# A nanobody against bacterial holo-[acyl-carrier-protein] synthase

Target, holo-[acyl-carrier-protein] synthase: MLDIEIKGTGIDIIEVSRVNRLIDKYGDDFISKVFTENEWRYCSSKSNPSIHLSLRIAAKEAVAKALGWQKHSIPWKDIEYNVDDEVPKVILNGRLKALAVERGIHKIIVSGTHSKEYAVCNAIAVSK

Starting nanobody, numbered sequentially rather than by an antibody scheme: EVQLVESGGGLVQAGGSLRLSCVASGIDLSDYIMAWYRQPPGNERDWVATIFTGLTLYADSVKGRFTVSRDNAKNTLYLQMNSLEPEDTATYYCWDDDSEIWGQGTLVTVSS

This is the structural model for those sequences.
Amino acid sequence: MLDIEIKGTGIDIIEVSRVNRLIDKYGDDFISKVFTENEWRYCSSKSNPSIHLSLRIAAKEAVAKALGWQKHSIPWKDIEYNVDDEVPKVILNGRLKALAVERGIHKIIVSGTHSKEYAVCNAIAVSK
Amino acid sequence: EVQLVESGGGLVQAGGSLRLSCVASGIDLSDYIMAWYRQPPGNERDWVATIFTGLTLYADSVKGRFTVSRDNAKNTLYLQMNSLEPEDTATYYCWDDDSEIWGQGTLVTVSS
């Protein structure tokens, strides 16, 4: 039996049209601040990149909430939503990884979904 | 009805600081793309800063000196302006990207 302690949870929902407007208005300033190269490469290969980018934003927000990040600015690129395998994974770096270690968080479990208009993601931070 | 009301402008000497506020009604700021713009006397409005969820973006001219933030409980957007220069003199406007609504503006005058 797995012995798992939940250390935190988070959920976030993002309206895709807002991400479209951020891309249209701010372009690379927005993209390069929020998304890792791997995330951008994956999302830009899709027929509707904004849906997949919106899911990454929702995931990053949900993960930050689950970790208990309380500063008003998220270090966005410290959280990478990776889909190389069949199950989405979160890769933490920098300050968010340091916070996870400090809190005894071993793994962050994420699940995300989207429609044409919304992307939603939850995150569960677990000790084991 | 969406309303945005700016305040906190005034006269300040170069090198000084001011904090502008934008109180919103009719929307929940936490979910919206919000921005600060400024209009120097006799010029067009220039973008200053944008906030969306935890994302902040700044014009090059204000990076490191200005900070945009919000207080979701008070439904209020802030612009903290430090190391002010005379070229920062302008009317500052709050902008809601979703409703395309401007506030009335608050005047900031930076004297040398």

Every structure, gain, loss and neutral effect described here was computed rather than measured.

## CDR2 and its neighbours in CDR1

The first candidate was L55Y+T56E, in the binder's CDR2 loop. L55 lay against the target's hydrophobic F30, V34 and W76, while T56 hydrogen-bonded to target K33. According to the prediction, the pair made the binder far worse at holding the target. No reliable bound arrangement emerged, so crowding by the larger tyrosine is only a guess at the cause.

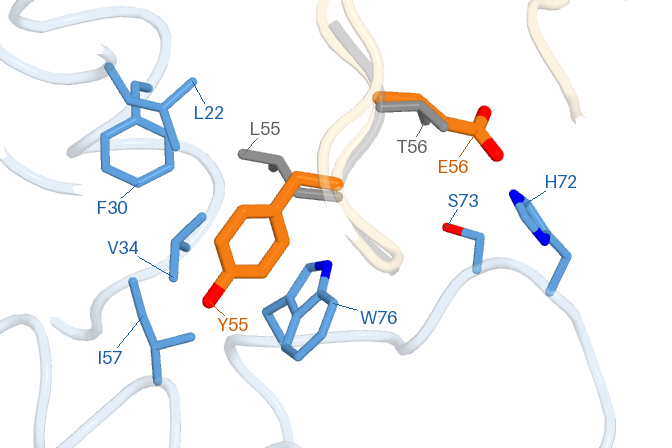
L55Y+T56E near target F30, V34 and W76, with old side chains in gray, new ones in orange and target residues in blue. Dashes in these pictures mark polar contacts in a single prediction; a bond that most other predictions lack is treated as absent in the text.

I33Y+L57F, also made from the starting design, enlarged two aliphatic residues. I33 in CDR1 had touched target R18 and L22, and L57 had touched target Y26 and F30. Predicted affinity went down sharply. The binder could not be placed with confidence, perhaps because one or both rings needed more room than the interface offered.

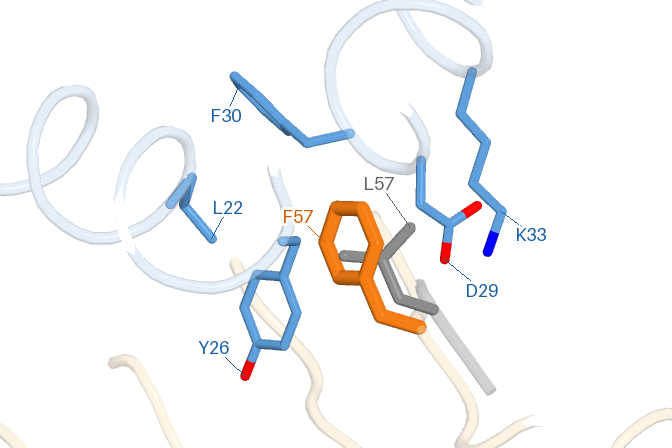
L57F beside target Y26, F30 and K33.

D31G+F52Y changed two neighbours of target R18. D31 hydrogen-bonded to it through the backbone, and F52 rested on it and on target I14 and L22. With these swaps, binding was expected to increase relative to the start, and the candidate became the best design so far.

G31 kept the backbone bond, which needs no side chain, and Y52 stayed on R18 and L22 but left I14. Elsewhere, binder G54 gained a backbone-to-backbone hydrogen bond with target I74, and binder D97 settled against target R21. The loops may have seated better overall, though neither swap can be credited alone.

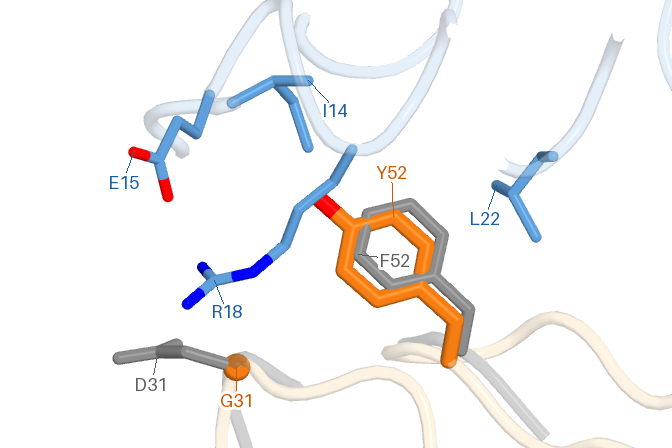
D31G+F52Y with target I14, E15, R18 and L22.

## Around the target helix from R18 to Y26

T50F+D97Y was built on the design carrying G31 and Y52. T50 touched and hydrogen-bonded to target Y26, while D97 in CDR3 formed salt bridges with target R21 and K25. Due to these swaps, the modelled interaction was severely undermined. There was no trustworthy complex to inspect, but phenylalanine lacks threonine's hydroxyl and tyrosine lacks aspartate's charge, so either could have cost a polar contact.

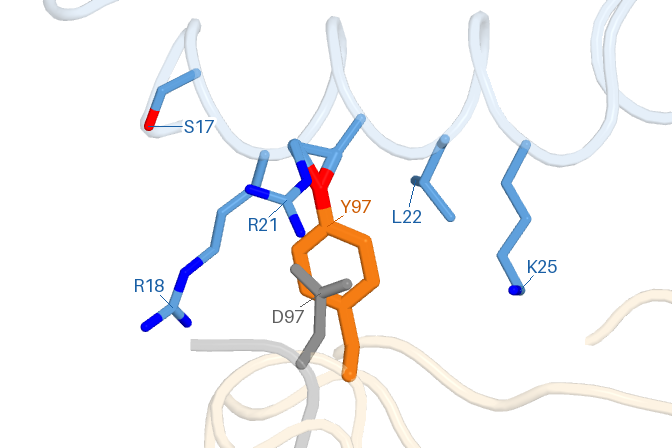
D97Y near target R18, R21 and K25.

L55R+D97Y replaced the same aspartate together with L55, which now contacted target L22, F30 and W76. Judging by the model, this probably impaired binding greatly. The binder's position was left uncertain. A charged arginine among hydrophobic groups is usually costly because it must shed water, and that may have compounded the loss of the acid.

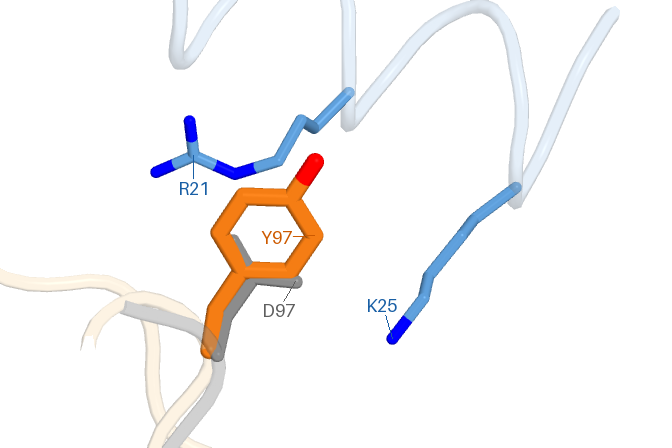
D97Y laid onto the earlier design's pose, with target R21 and K25.

L29F+I33L stayed within CDR1. L29 had no lasting contact with the target, whereas I33 sat on target R18 and L22. The prediction made this binder much worse at holding on. F29 likewise found no steady partner, and L33 only grazed R18 and L22. Binder W47 gained a hydrogen bond to target Y26, but binder G54 and S69 lost their respective contacts with target I74 and H72. Leucine and isoleucine differ only in branching, so shape may matter at position 33, although F29 could also have disturbed the loop.

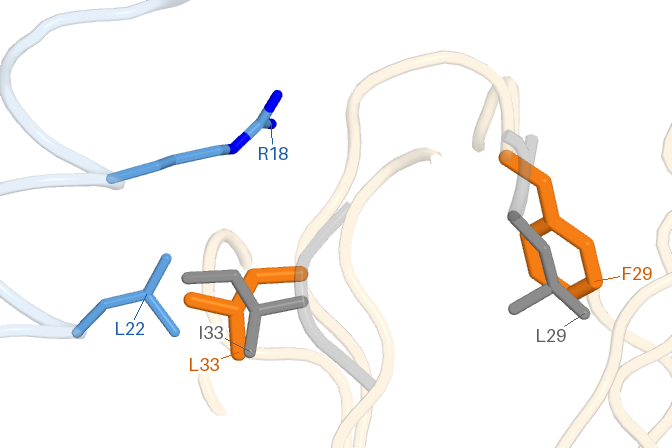
L29F+I33L with target R18 and L22.

I33V+L55Y shortened the side chain on target R18 and L22 and enlarged the one on target L22, F30 and W76. Predicted affinity fell steeply. No dependable binding geometry was found. Valine may have left a gap, or tyrosine may have overfilled its site; volume removed in one place need not make room in another.

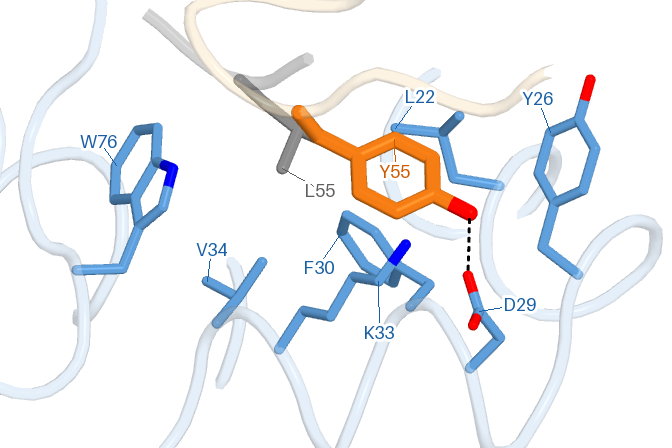
L55Y among target L22, F30, V34 and W76.

T50R+T56Q lengthened two CDR2 threonines. T50 had bonded to target Y26, and the backbone of T56 to target K33. Once both were swapped, binding was expected to drop far below that of the best design so far. The complex was too uncertain to read. Plausibly, a long arginine could not reproduce threonine's compact fit against Y26, but the glutamine's share is unknown.

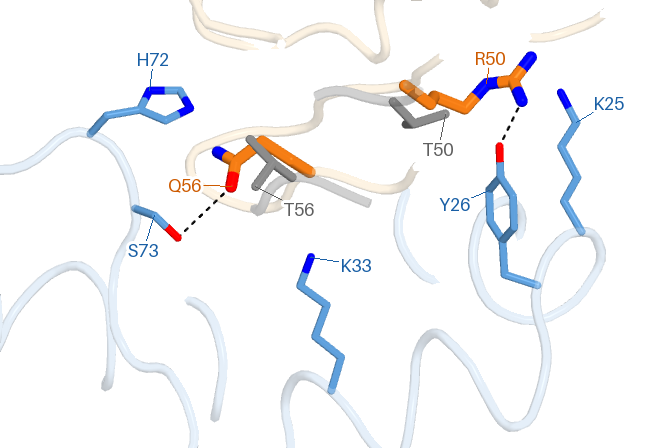
T50R+T56Q with target K25, Y26 and K33.

I33E+D98N added an acid in CDR1 and removed one from CDR3. I33 had leaned on target R18 and L22, and D98 had made salt bridges with target R18 and R21, close to the like-charged target E15. The swaps badly undermined the computed interaction.

E33 formed a salt bridge with target K25 and a hydrogen bond with target Y26, while N98 held nothing steadily. Binder L55 and L57 gained some packing, but backbone bonds vanished from binder G31 to target R18 and from binder G54 to target E61 and I74. The new contacts apparently did not repay the loss of the old ones.

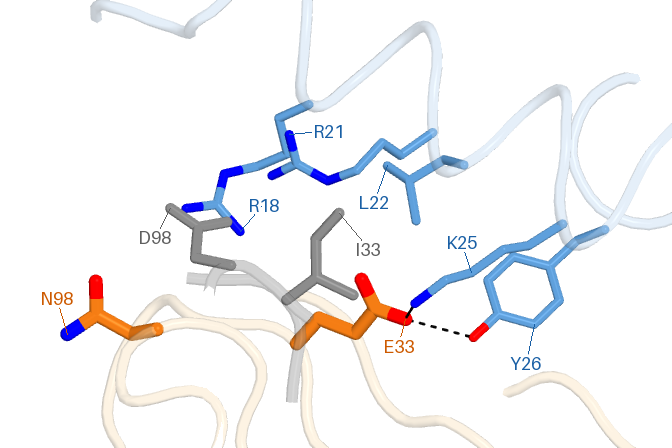
I33E+D98N with target R18, R21, K25 and Y26.

## The surface between target R18 and W76

Y52S+G54S put two serines into CDR2. Y52 had covered target R18 and L22, and the G54 backbone had bonded to target E61 and I74. In the model, the pair probably impaired binding severely. It yielded no convincing placement. Serine cannot supply the broad surface of an aromatic ring, which could explain the result without saying much about position 54.

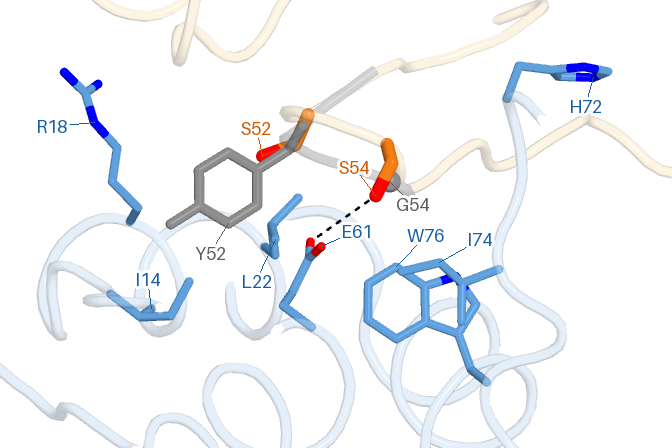
Y52S+G54S with target R18, L22, E61 and I74.

Y52N+D98G replaced that same ring and the aspartate paired with target R18 and R21. According to the prediction, the binder became far less able to hold the target. Its contacts could not be assigned reliably. R18 stood to lose both a packing partner and a charge partner, a reasonable but untested explanation.

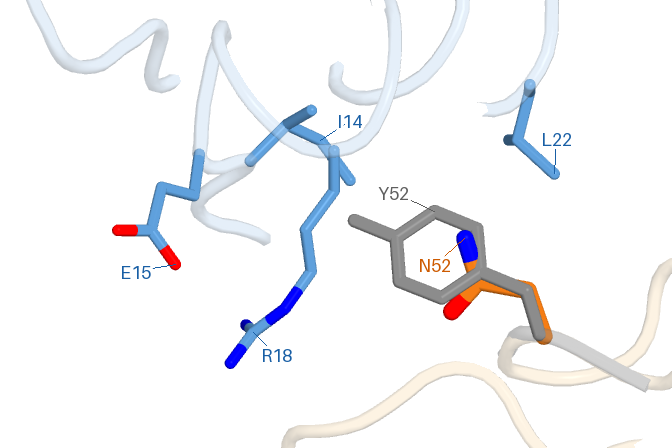
Y52N laid onto the earlier design's pose, with target I14, E15, R18 and L22.

I33T+D98G combined the glycine at that salt-bridging position with a small polar residue where isoleucine met target R18 and L22. Predicted affinity went down by a wide margin. T33 scarcely reached those residues, and G98 had no stable partner. Binder G54 lost its bonds to target E61 and I74, and binder L55 shifted from target L22 to V34. A looser hold around R18 seems to have spread to CDR2.

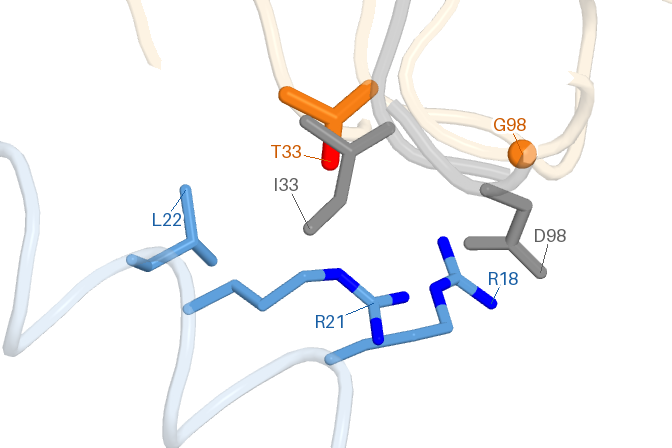
I33T+D98G with target R18, R21 and L22.

I33N+L55A altered the isoleucine on target R18 and L22 and the leucine on target L22, F30 and W76. Binding of this variant was expected to decrease greatly relative to the best design so far. No clear binding mode remained. Both swaps removed nonpolar surface, which likely left the target's hydrophobic residues poorly covered.

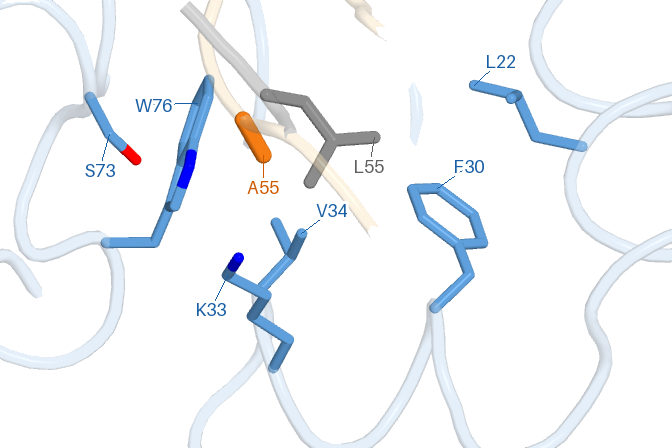
L55A laid onto the earlier design's pose, with target L22, F30, V34 and W76.

## Target K33, E61 and their surroundings

Y32K+T56V changed a CDR1 tyrosine that only brushed target R18 and the threonine whose backbone bonded to target K33. The modelled interaction was essentially undisturbed, and the swaps were not kept. V56 preserved the backbone bond, suggesting that the hydroxyl was dispensable. K32 brought a positive charge near R18, while binder D98 no longer sat close to target E15, so the electrostatic changes may have offset each other.

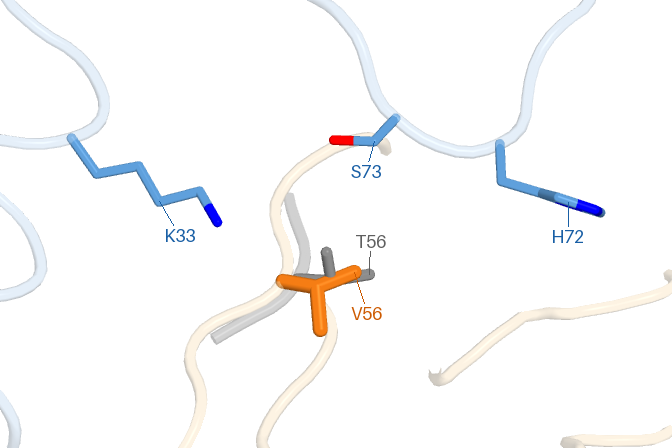
T56V with target K33, H72 and S73.

Y32R+G54A changed that lightly engaged tyrosine and added a methyl group to the glycine bonded to target E61 and I74. By the prediction, this probably improved binding. The candidate became the best design so far, carrying R32 and A54 forward with G31 and Y52.

R32 hardly met target R18. A54 kept the backbone bond to E61 and, in place of the bond to I74, nestled against target I74 and W76. Binder L55 traded target L22 for V34, and binder D98 was no longer near target E15. The methyl may have filled a small hydrophobic space, but it was not tested apart from R32.

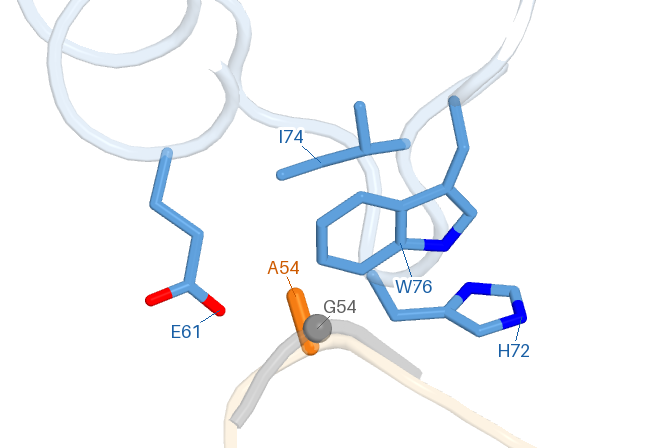
G54A with target E61, H72, I74 and W76.

I33E+L55V was made on this new background, where I33 still touched target R18 and L22, and L55 touched target F30, K33, V34 and W76. The resulting binder was predicted to be much worse at holding the target. Yet E33 retained the packing and added salt bridges to target R18 and K25, and V55 still reached F30, V34 and W76. The contacts do not readily explain the drop; partial burial of a charge or a looser valine fit might.

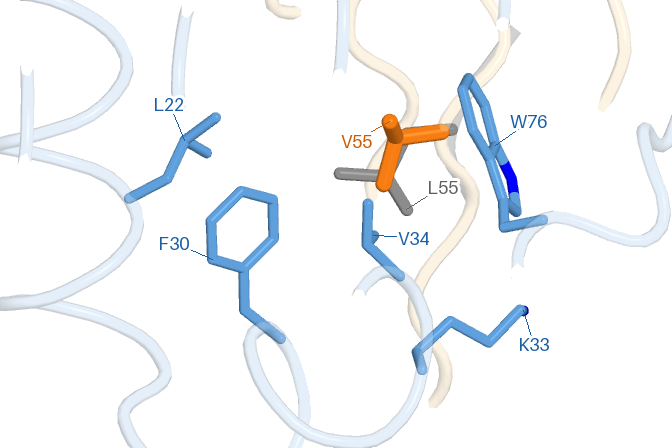
L55V with target F30, K33, V34 and W76.

L55I+L57I changed the branching of two leucines, the first on target F30, K33, V34 and W76 and the second on target Y26 and F30. Predicted affinity stayed about the same, and the leucines were retained. Binder I55 contacted F30, V34, W76 and the target's own I57, while binder I57 contacted Y26, F30 and K33. This patch seemed to tolerate a new shape when size and hydrophobicity were preserved.

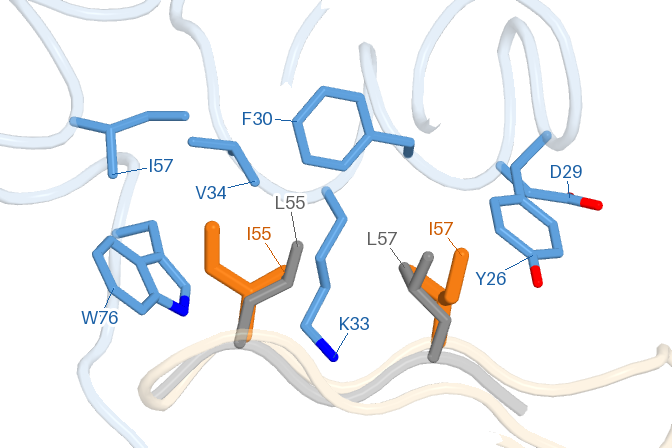
L55I+L57I with target Y26, F30, V34, I57 and W76.

T56W+D97Y placed aromatics where T56 hydrogen-bonded to target K33 and where D97 touched and salt-bridged target R21. With both in place, binding was expected to fall far below that of the best design so far. W56 kept the backbone bond and reached target H72 and S73. Y97 still lay against R21, but without the salt bridge. The lost charge pairing is the likelier cause, since every candidate containing D97Y fared poorly, although none carried it alone.

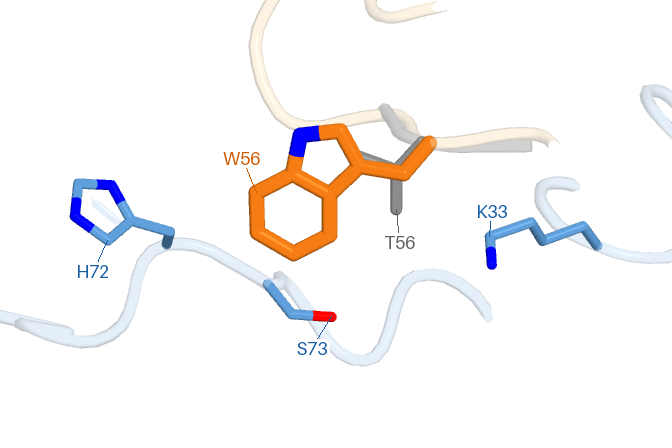
T56W with target K33, H72 and S73.

## The interface as a whole

The best design overall was D31G+Y32R+F52Y+G54A. It was predicted to bind far better than the starting nanobody, and its interface was modelled with confidence.

Its sequence: EVQLVESGGGLVQAGGSLRLSCVASGIDLSGRIMAWYRQPPGNERDWVATIYTALTLYADSVKGRFTVSRDNAKNTLYLQMNSLEPEDTATYYCWDDDSEIWGQGTLVTVSS

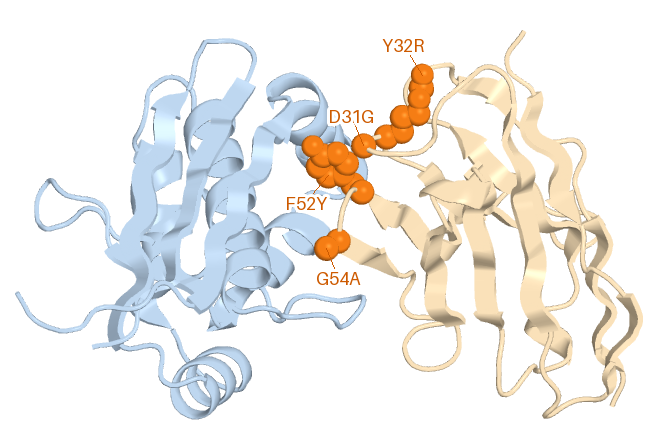
The whole final complex, with the target in pale blue, the binder in pale orange and side chains that differ from the start as orange spheres.

The predictions favor a closely fitted hydrophobic centre, with the caveat that all swaps came in pairs. On the binder, that means isoleucine at 33 and an aromatic ring at 52, both against target R18 and L22. It also means alanine at 54 beside target I74 and W76, and leucine or isoleucine at 55 and 57 on the patch around target F30.

Around that centre, they favor keeping binder D97 and D98 opposite the target's R18 and R21, binder W47 and T50 on target Y26, and the hydrogen bonds from binder T53 and A54 to target E61. Binder positions 31 and 56 bond through the backbone and appeared more tolerant, accepting glycine and valine respectively, while the peripheral position 32 accepted lysine or arginine.

They argue against replacing binder I33, removing the ring at 52, putting bulky residues at 50, making 55 smaller, aromatic or charged, and neutralizing the acids at 97 and 98. Even candidates that gained salt bridges were predicted to bind worse when they gave up these features.